Changing a minibinder against a YbaB/EbfC family protein

The target was a YbaB/EbfC DNA-binding family protein from Actinomycetaceae.

Target sequence: MNPEETYSAIENLLNEWQSQAEQKAIDSQKLVDDIAQVEVVAESQDRCVRVVVDSNGALTDLTLSEDMYDYEPGELAGTILDLFTQARSDVADQVRDLTSAAWGADSPDVEATMRSYRSPNRG

Starting binder: NDEEEEKDEIKKLIEKLERMLKKLRILLKAAKKKAKHHHHHGHHEHLIRFLESIIRKVEKFMEILKAQLESN

Backbone model:
């Protein structure tokens, strides 16, 4: 291969690297946006209690119907906490699915991301 | 002549690498800015590490080409 053919091949490779970098930035922004849209609604069997949890694991809405007065206070509190726990687990599962699809299930970056969704004890 | 043609090709590649590096650094700066303002820094860190790796490869390659141009 003469020098001109070699330099042309190198130029084509560099163009491909540039394109890959630009696409990676686009894909990364889409992942961030997709994660930010994760929202889980959990509702009790009798539909009395409804909780909404956002992509950060925060409780952003809590709705109680008039049927709440049929509950003992401890029973109602327990139901709320159970729904919140379930919703947070669903959020974490969805984030794992999104990051696994983007980076591969075996990527250390998936596990690094999931650390922020585990226990409040941040271990 | 052949030597001058080779030097011209090397110069063209260096100019292309410089333009590519400018674009990559803009992308990296944008990624670092976003990481500074988000709760989940890990999403942006993946992109940051990727871009830094490419930038290092481009910088190394450009250094090699400049040395080759100087030796001829």
């Amino acid at each position: 291969m003469n020098p001109e053919e070699t330099y042309s091949a190198i130029e084509n490779l560099l163009n491909e690297w540039q394109s890959q970098a630009e696409q990676k930035a686009i894909d990364s922004q889409k992942l961030v946006d997709d994660i930010a849209q994760v929202e889980v609604v959990a509702e009790s069997q009798d539909r009395c209690v409804r909780v909404v949890v956002d992509s950060n694991g925060a409780l952003t809405d809590l709705t109680l119907s008039e049927d709440m007065y049929d509950y003992e206070p401890g029973e109602l509190a327990g139901t709320i906490l159970d729904l919140f726990t379930q919703a947070r687990s669903d959020v974490a599962d969805q984030v794992r699915d999104l990051t696994s699809a983007a980076w591969g299930a075996d990527s250390p970056d998936v596990e690094a991301t999931m650390r922020s969704y585990r226990s409040p004890n941040r271990g | 002549n052949d030597e001058e043609e080779e030097k011209d090709e090397i110069k063209k590649l260096i100019e292309k690498l410089e333009r590519m590096l400018k674009k990559l650094r803009i992308l990296l700066k944008a990624a670092k800015k976003k990481a500074k303002h988000h709760h989940h820094h890990g999403h942006h860190e993946h992109l940051i590490r990727f871009l830094e790796s490419i930038i290092r490869k481009v910088e190394k390659f450009m250094e090699i080409l400049k040395a080759q141009l100087e030796s001829n």

All structures and effects on binding described here were predicted by computation, and none was measured.

The first variant, G42->Q, was predicted to strengthen binding. Near the start of the binder's second helix, glycine had only grazed target W103 and T113, whereas glutamine lay against target A112 and T113. The gain probably came from filling empty space, perhaps helped by glutamine's greater preference for helices. This variant became the template, the design on which further changes were made.

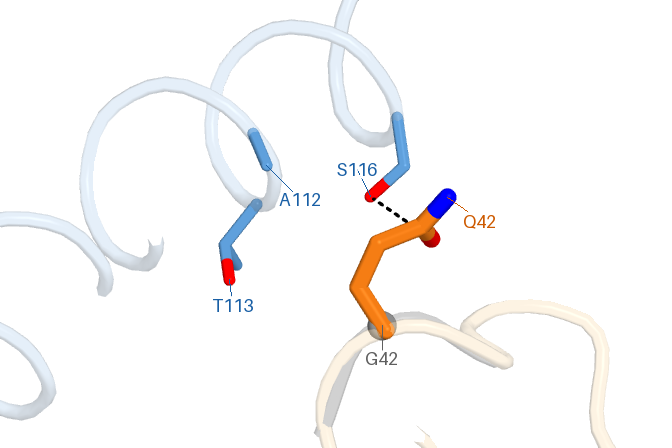
G42->Q is shown with target A112, T113 and S116, with the old side chain in gray, the new one in orange and the target's residues in blue. Each close-up shows one of several predicted models, with close polar atoms joined by dashes; the discussion ignores those that don't recur across predictions.

R49->F/F50->V/I54->L, all in the second helix, was predicted to weaken binding greatly. In the template, R49 formed a salt bridge with target D109, F50 rested on target Q20, A21 and K24, and I54 hardly reached target W17. The variant could not be placed reliably on the target, so its contacts were unknown. Losing both a charge pair and a broad aromatic surface was a plausible cause.

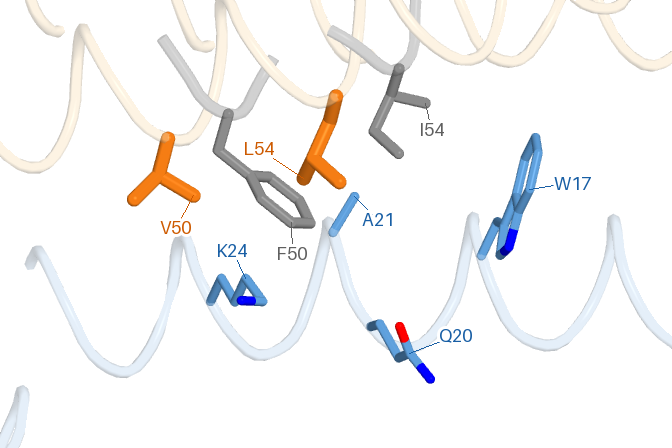
F50->V and I54->L are shown with target W17, Q20, A21 and K24.

With K16->M/R49->Q/I54->L, predicted binding weakened. In the first helix, methionine kept K16's contacts with target E11 and L14 and reached target Y7, but lost the hydrogen bond to target N15. Glutamine at 49 gave up the salt bridge to target D109. L54 settled against target W17, while binder K57 left it. The new packing may not have repaid the removal of two positive charges near acidic target residues.

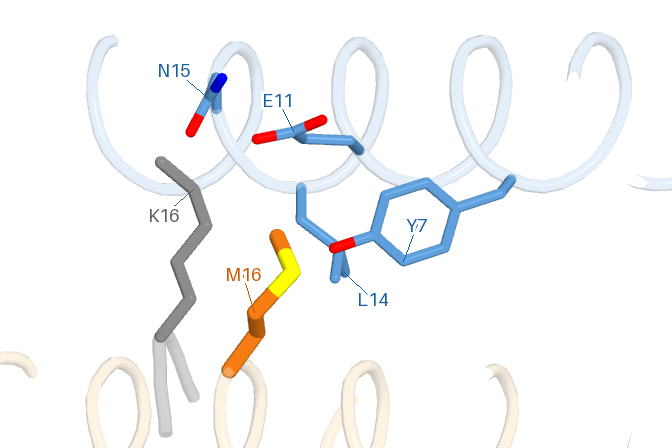
K16->M is shown with target Y7, E11, L14 and N15.

K34->N/H40->M/F50->N was predicted to weaken binding. Binder K34 had hydrogen-bonded to target Q29, and H40, in the loop between the helices, had hydrogen-bonded to target N56 and leaned on target Y117. Methionine could not replace that bond, and asparagine offered little of F50's nonpolar surface. No trustworthy arrangement of the complex emerged, so these explanations remained tentative.

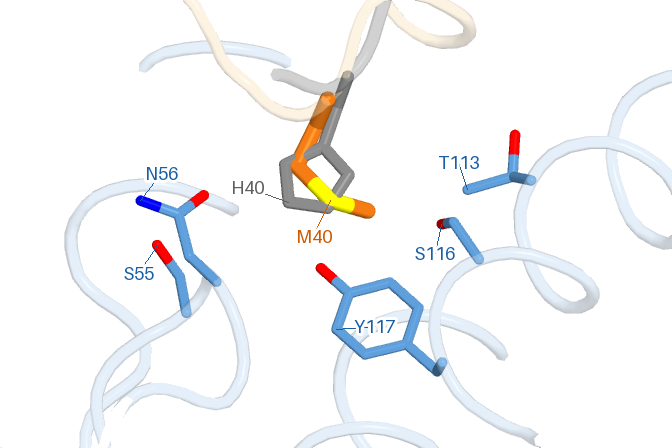
H40->M is shown with target S55, N56, T113, S116 and Y117.

The pair K23->I/F61->I weakened predicted binding. Position 23, in the first helix, only brushed target Q18 and E22 with either side chain. In the second helix, F61 had covered target I10 and L14, but isoleucine met target W17 instead. Elsewhere, binder I54 gained contact with W17, binder E9 left target Y7, and H40 lost its bond to target N56. Neither change could be blamed alone.

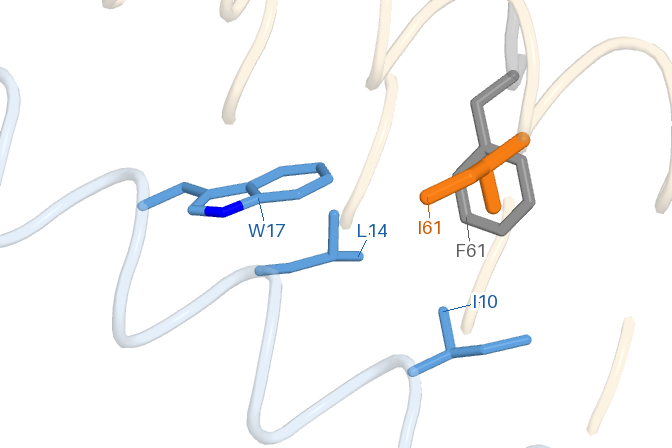
F61->I is shown with target I10, L14 and W17.

E9->P/H43->P was predicted to strengthen binding greatly. Position 9, in the first helix, lay on target Y7 before and after. H43 had touched target I35, whereas proline nestled among target S28, L31, V32 and W103 and made a backbone hydrogen bond to S28. Binder H40 traded target Y117 for I35, A36 and a hydrogen bond to S55, while binder E6 left Y7. Proline is compact, nonpolar and tolerated in a helix's first turn, so it may have seated this end of the binder better. The contacts pointed to position 43, although it was not tested alone. Both prolines entered the template.

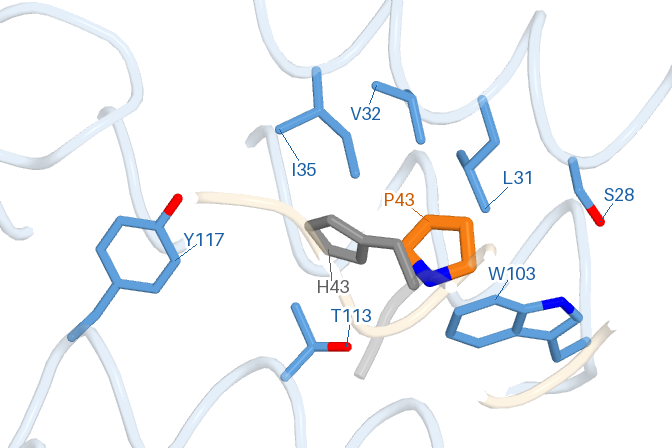
H43->P is shown with target S28, L31, V32, I35, W103, T113 and Y117.

For H39->S/F61->V, the prediction was stronger binding, and both changes were kept. In the loop, histidine had simply rested on target N56, whereas serine's hydroxyl could form the hydrogen bond that now appeared there. Valine at 61 moved from target I10 and L14 to W17, just as isoleucine had. Since that shift accompanied both a loss and a gain, it did not explain either by itself.

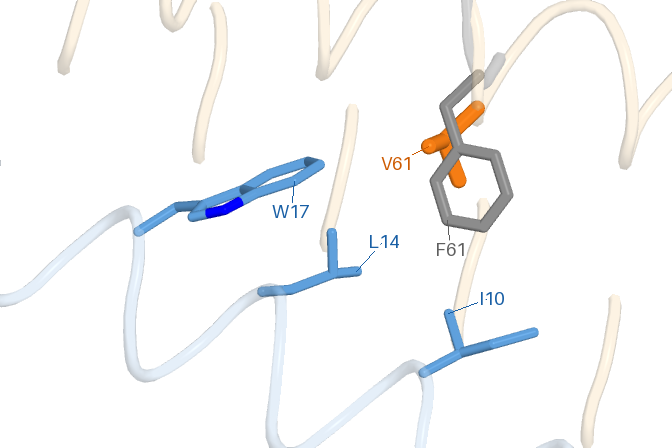
F61->V is shown with target I10, L14 and W17.

I10->T/S39->V/Q42->E left predicted binding about the same. Threonine at binder position 10 replaced packing on target Y7 with a hydrogen bond. Valine at 39 lost the bond to target N56, and glutamate at 42 held target T113 but not A112. These differences were either minor or offset one another, and the template stayed as it was.

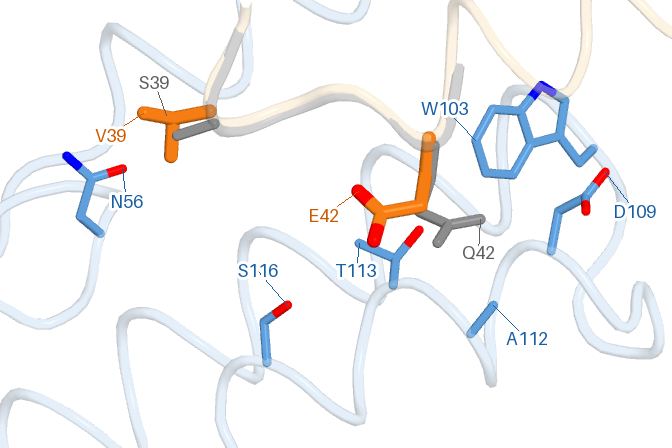
Q42->E and S39->V are shown with target N56, W103, D109, A112, T113 and S116.

On its own, I10->T made no appreciable difference to predicted binding and was not kept. It again exchanged nonpolar contact for a hydrogen bond to target Y7. Tyrosine offers both a ring and a hydroxyl, which may be why either partner served. The result also suggested that threonine had not hidden a large loss in the previous variant.

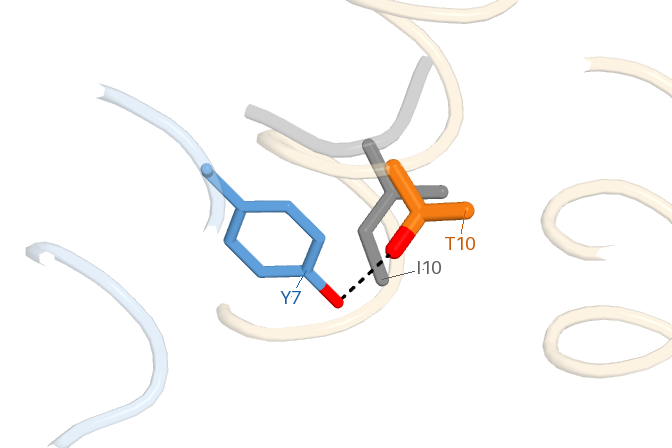
I10->T is shown with target Y7.

The single change K57->I was predicted to weaken binding. Both side chains lay on target W17 from the second helix. Farther away, binder H46 lost its hydrogen bond and packing with target K24, and binder L51 left target A21, although binder L27 gained target A21 and E22. Lysine's long, flexible chain may have fitted along the tryptophan ring without displacing the helix as branched isoleucine did.

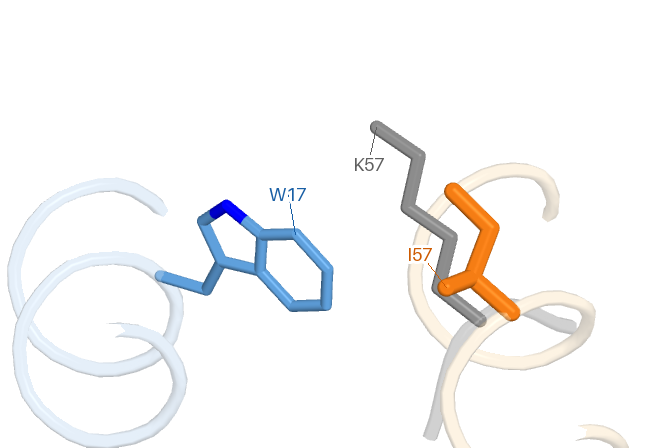
K57->I is shown with target W17.

Predicted binding weakened with K16->E/H44->V. K16 had lain against target E11 and L14 and hydrogen-bonded to N15, whereas glutamate put a negative charge beside E11, where repulsion was likely. Early in the second helix, valine barely reached target V32, on which H44 had rested, and binder P43 lost its packing on target S28. Either change could have contributed.

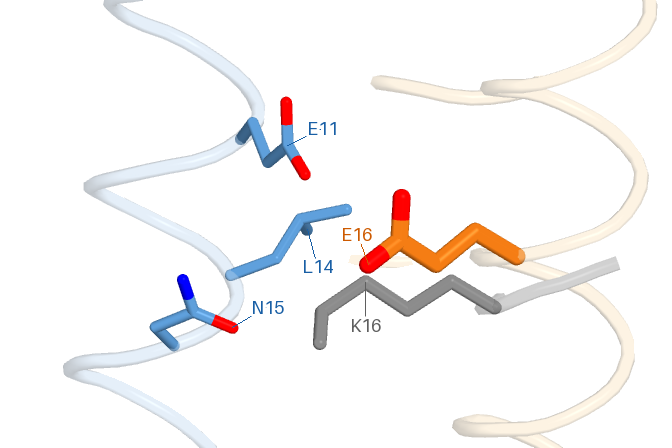
K16->E is shown with target E11, L14 and N15.

K23->V/H44->R was also predicted to weaken binding. Position 23 went from marginal contact with target Q18 to no persistent contact, and arginine kept position 44 on target V32. These small local differences explained little. The losses lay elsewhere, as binder M20 left target W17, K34 lost its bond to target Q29, and P43 no longer pressed on target S28.

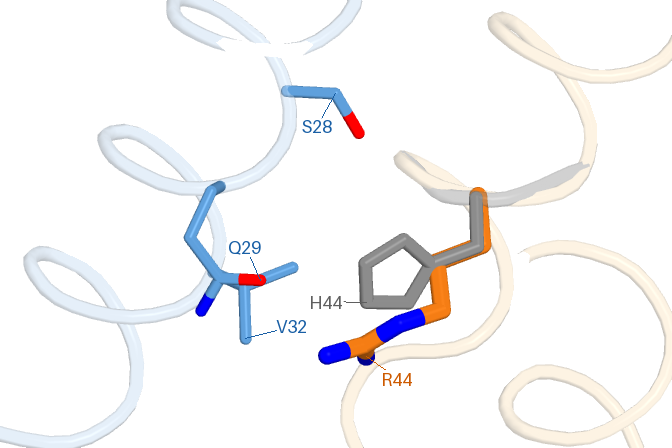
H44->R is shown with target S28, Q29 and V32.

M20->L/H44->F/N72->L was predicted to strengthen binding and became the template. In the first helix, leucine retained methionine's contacts with target L14, W17 and Q18. Phenylalanine at 44 covered target Q29 as well as V32, while terminal position 72 stayed clear of the target throughout. Binder L27 and I54 gained target A21, although K16 lost its bond to target N15. A broad nonpolar ring may have suited position 44 better than histidine, valine or arginine, but the credit belonged to the three changes together.

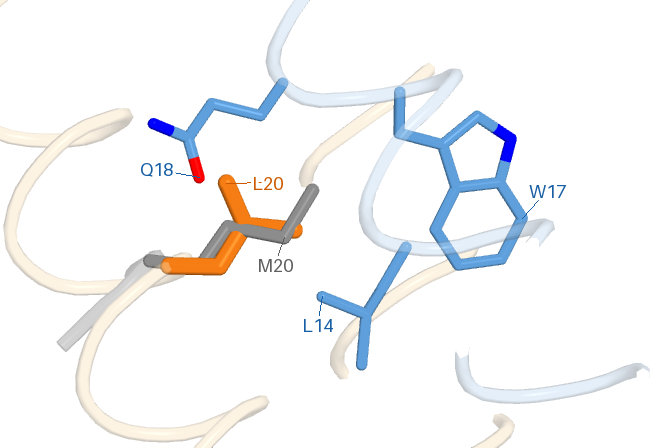
M20->L is shown with target L14, W17 and Q18.

P9->H/Q42->E had essentially no effect on predicted binding and was set aside. Histidine lay on target Y7 as proline had, and glutamate again kept target T113 without A112. Binder E6 regained Y7 and binder L65 reached target I10, while binder Q68 lost a hydrogen bond to Y7. That proline 9 could be replaced hinted that P43 had driven the earlier large gain.

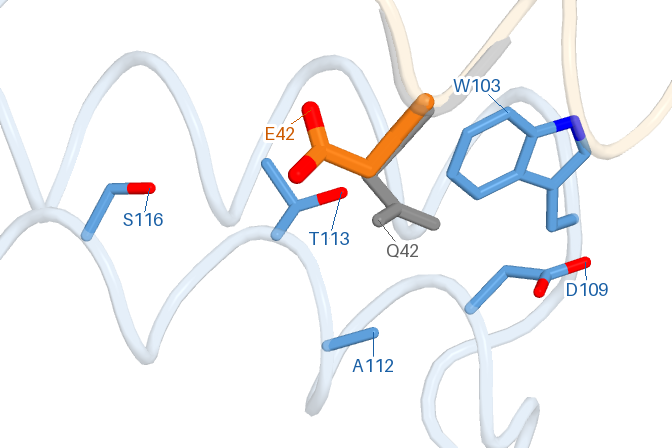
Q42->E is shown with target W103, D109, A112, T113 and S116.

With Q42->K, predicted binding held about level, so glutamine stayed. Lysine kept both target A112 and T113, although binder P43 lost its packing on target S28. Since neutral, negative and positive side chains had all been tolerated at 42, reaching the surface probably mattered more than charge.

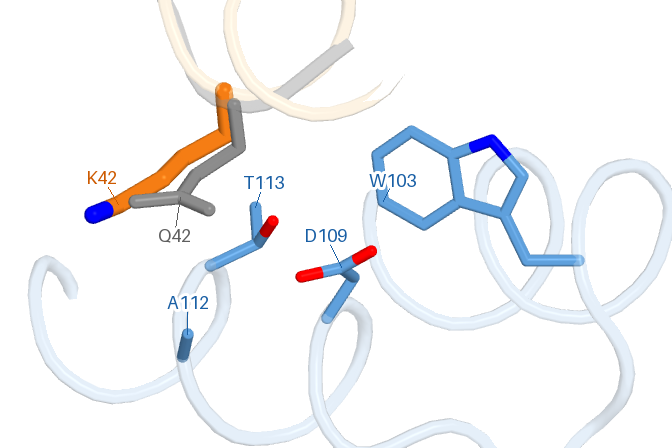
Q42->K is shown with target W103, D109, A112 and T113.

S39->F/H46->N left predicted binding largely unchanged and was not adopted. Phenylalanine replaced serine's hydrogen bond to target N56 with packing, and binder H40 stopped resting on N56. In the second helix, asparagine preserved H46's hydrogen bonds to target K24 and D109 and added one to W103, but packed only on W103. Its amide, able to donate and accept hydrogen bonds, apparently stood in for histidine.

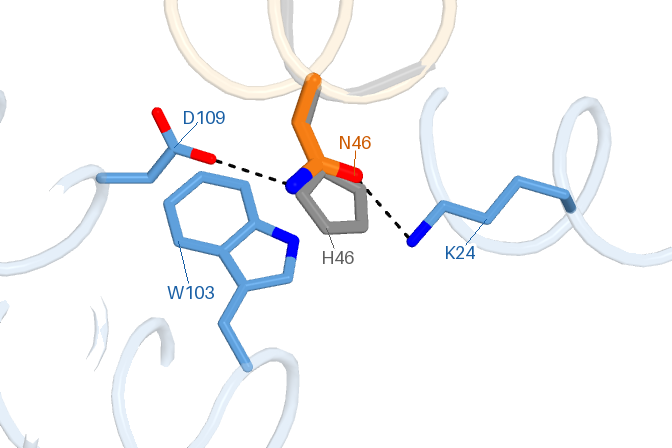
H46->N is shown with target K24, W103 and D109.

The best design overall came from the M20->L/H44->F/N72->L variant and was predicted to bind far more strongly than the starting binder, with a confidently modelled interface. It carried E9->P/M20->L/H39->S/G42->Q/H43->P/H44->F/F61->V/N72->L.

Final binder: NDEEEEKDPIKKLIEKLERLLKKLRILLKAAKKKAKHHSHHQPFEHLIRFLESIIRKVEKVMEILKAQLESL

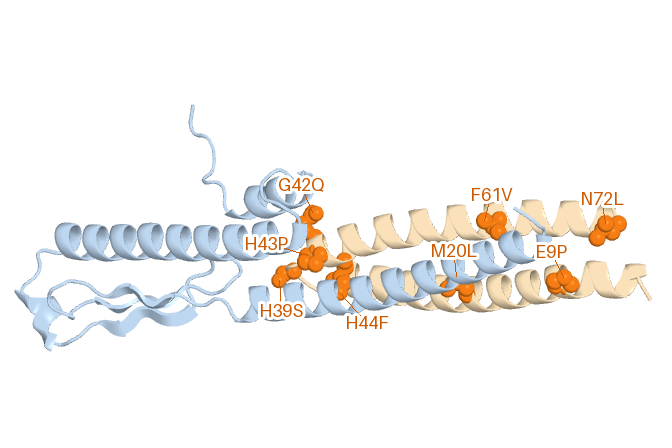
The whole final complex is shown with the target in pale blue, the binder in pale orange and the side chains that differ from the start as orange spheres.

The predictions favored a close fit where the binder's loop entered its second helix. This meant proline at 43 against target S28, L31, V32 and W103, phenylalanine at 44 over target Q29 and V32, and a side chain longer than glycine at 42 to reach target T113. Binder H40 hydrogen-bonded to target S55 and N56, and position 46 suited a polar group bridging target K24 and D109. Along the target's long helix, the favored design placed L20, F50, I54, V58, V61 and the chain of K57 against the stretch from L14 to K24, with positive K16 and R49 facing target E11 and D109. Binder positions 9, 10 and 39 were comparatively tolerant.

The predictions argued most directly against isoleucine at 57. On the evidence of combined changes, they also disfavored a negative charge at 16, removing R49's charge, shrinking F50, replacing K23 with a branched nonpolar residue, and valine or arginine at 44.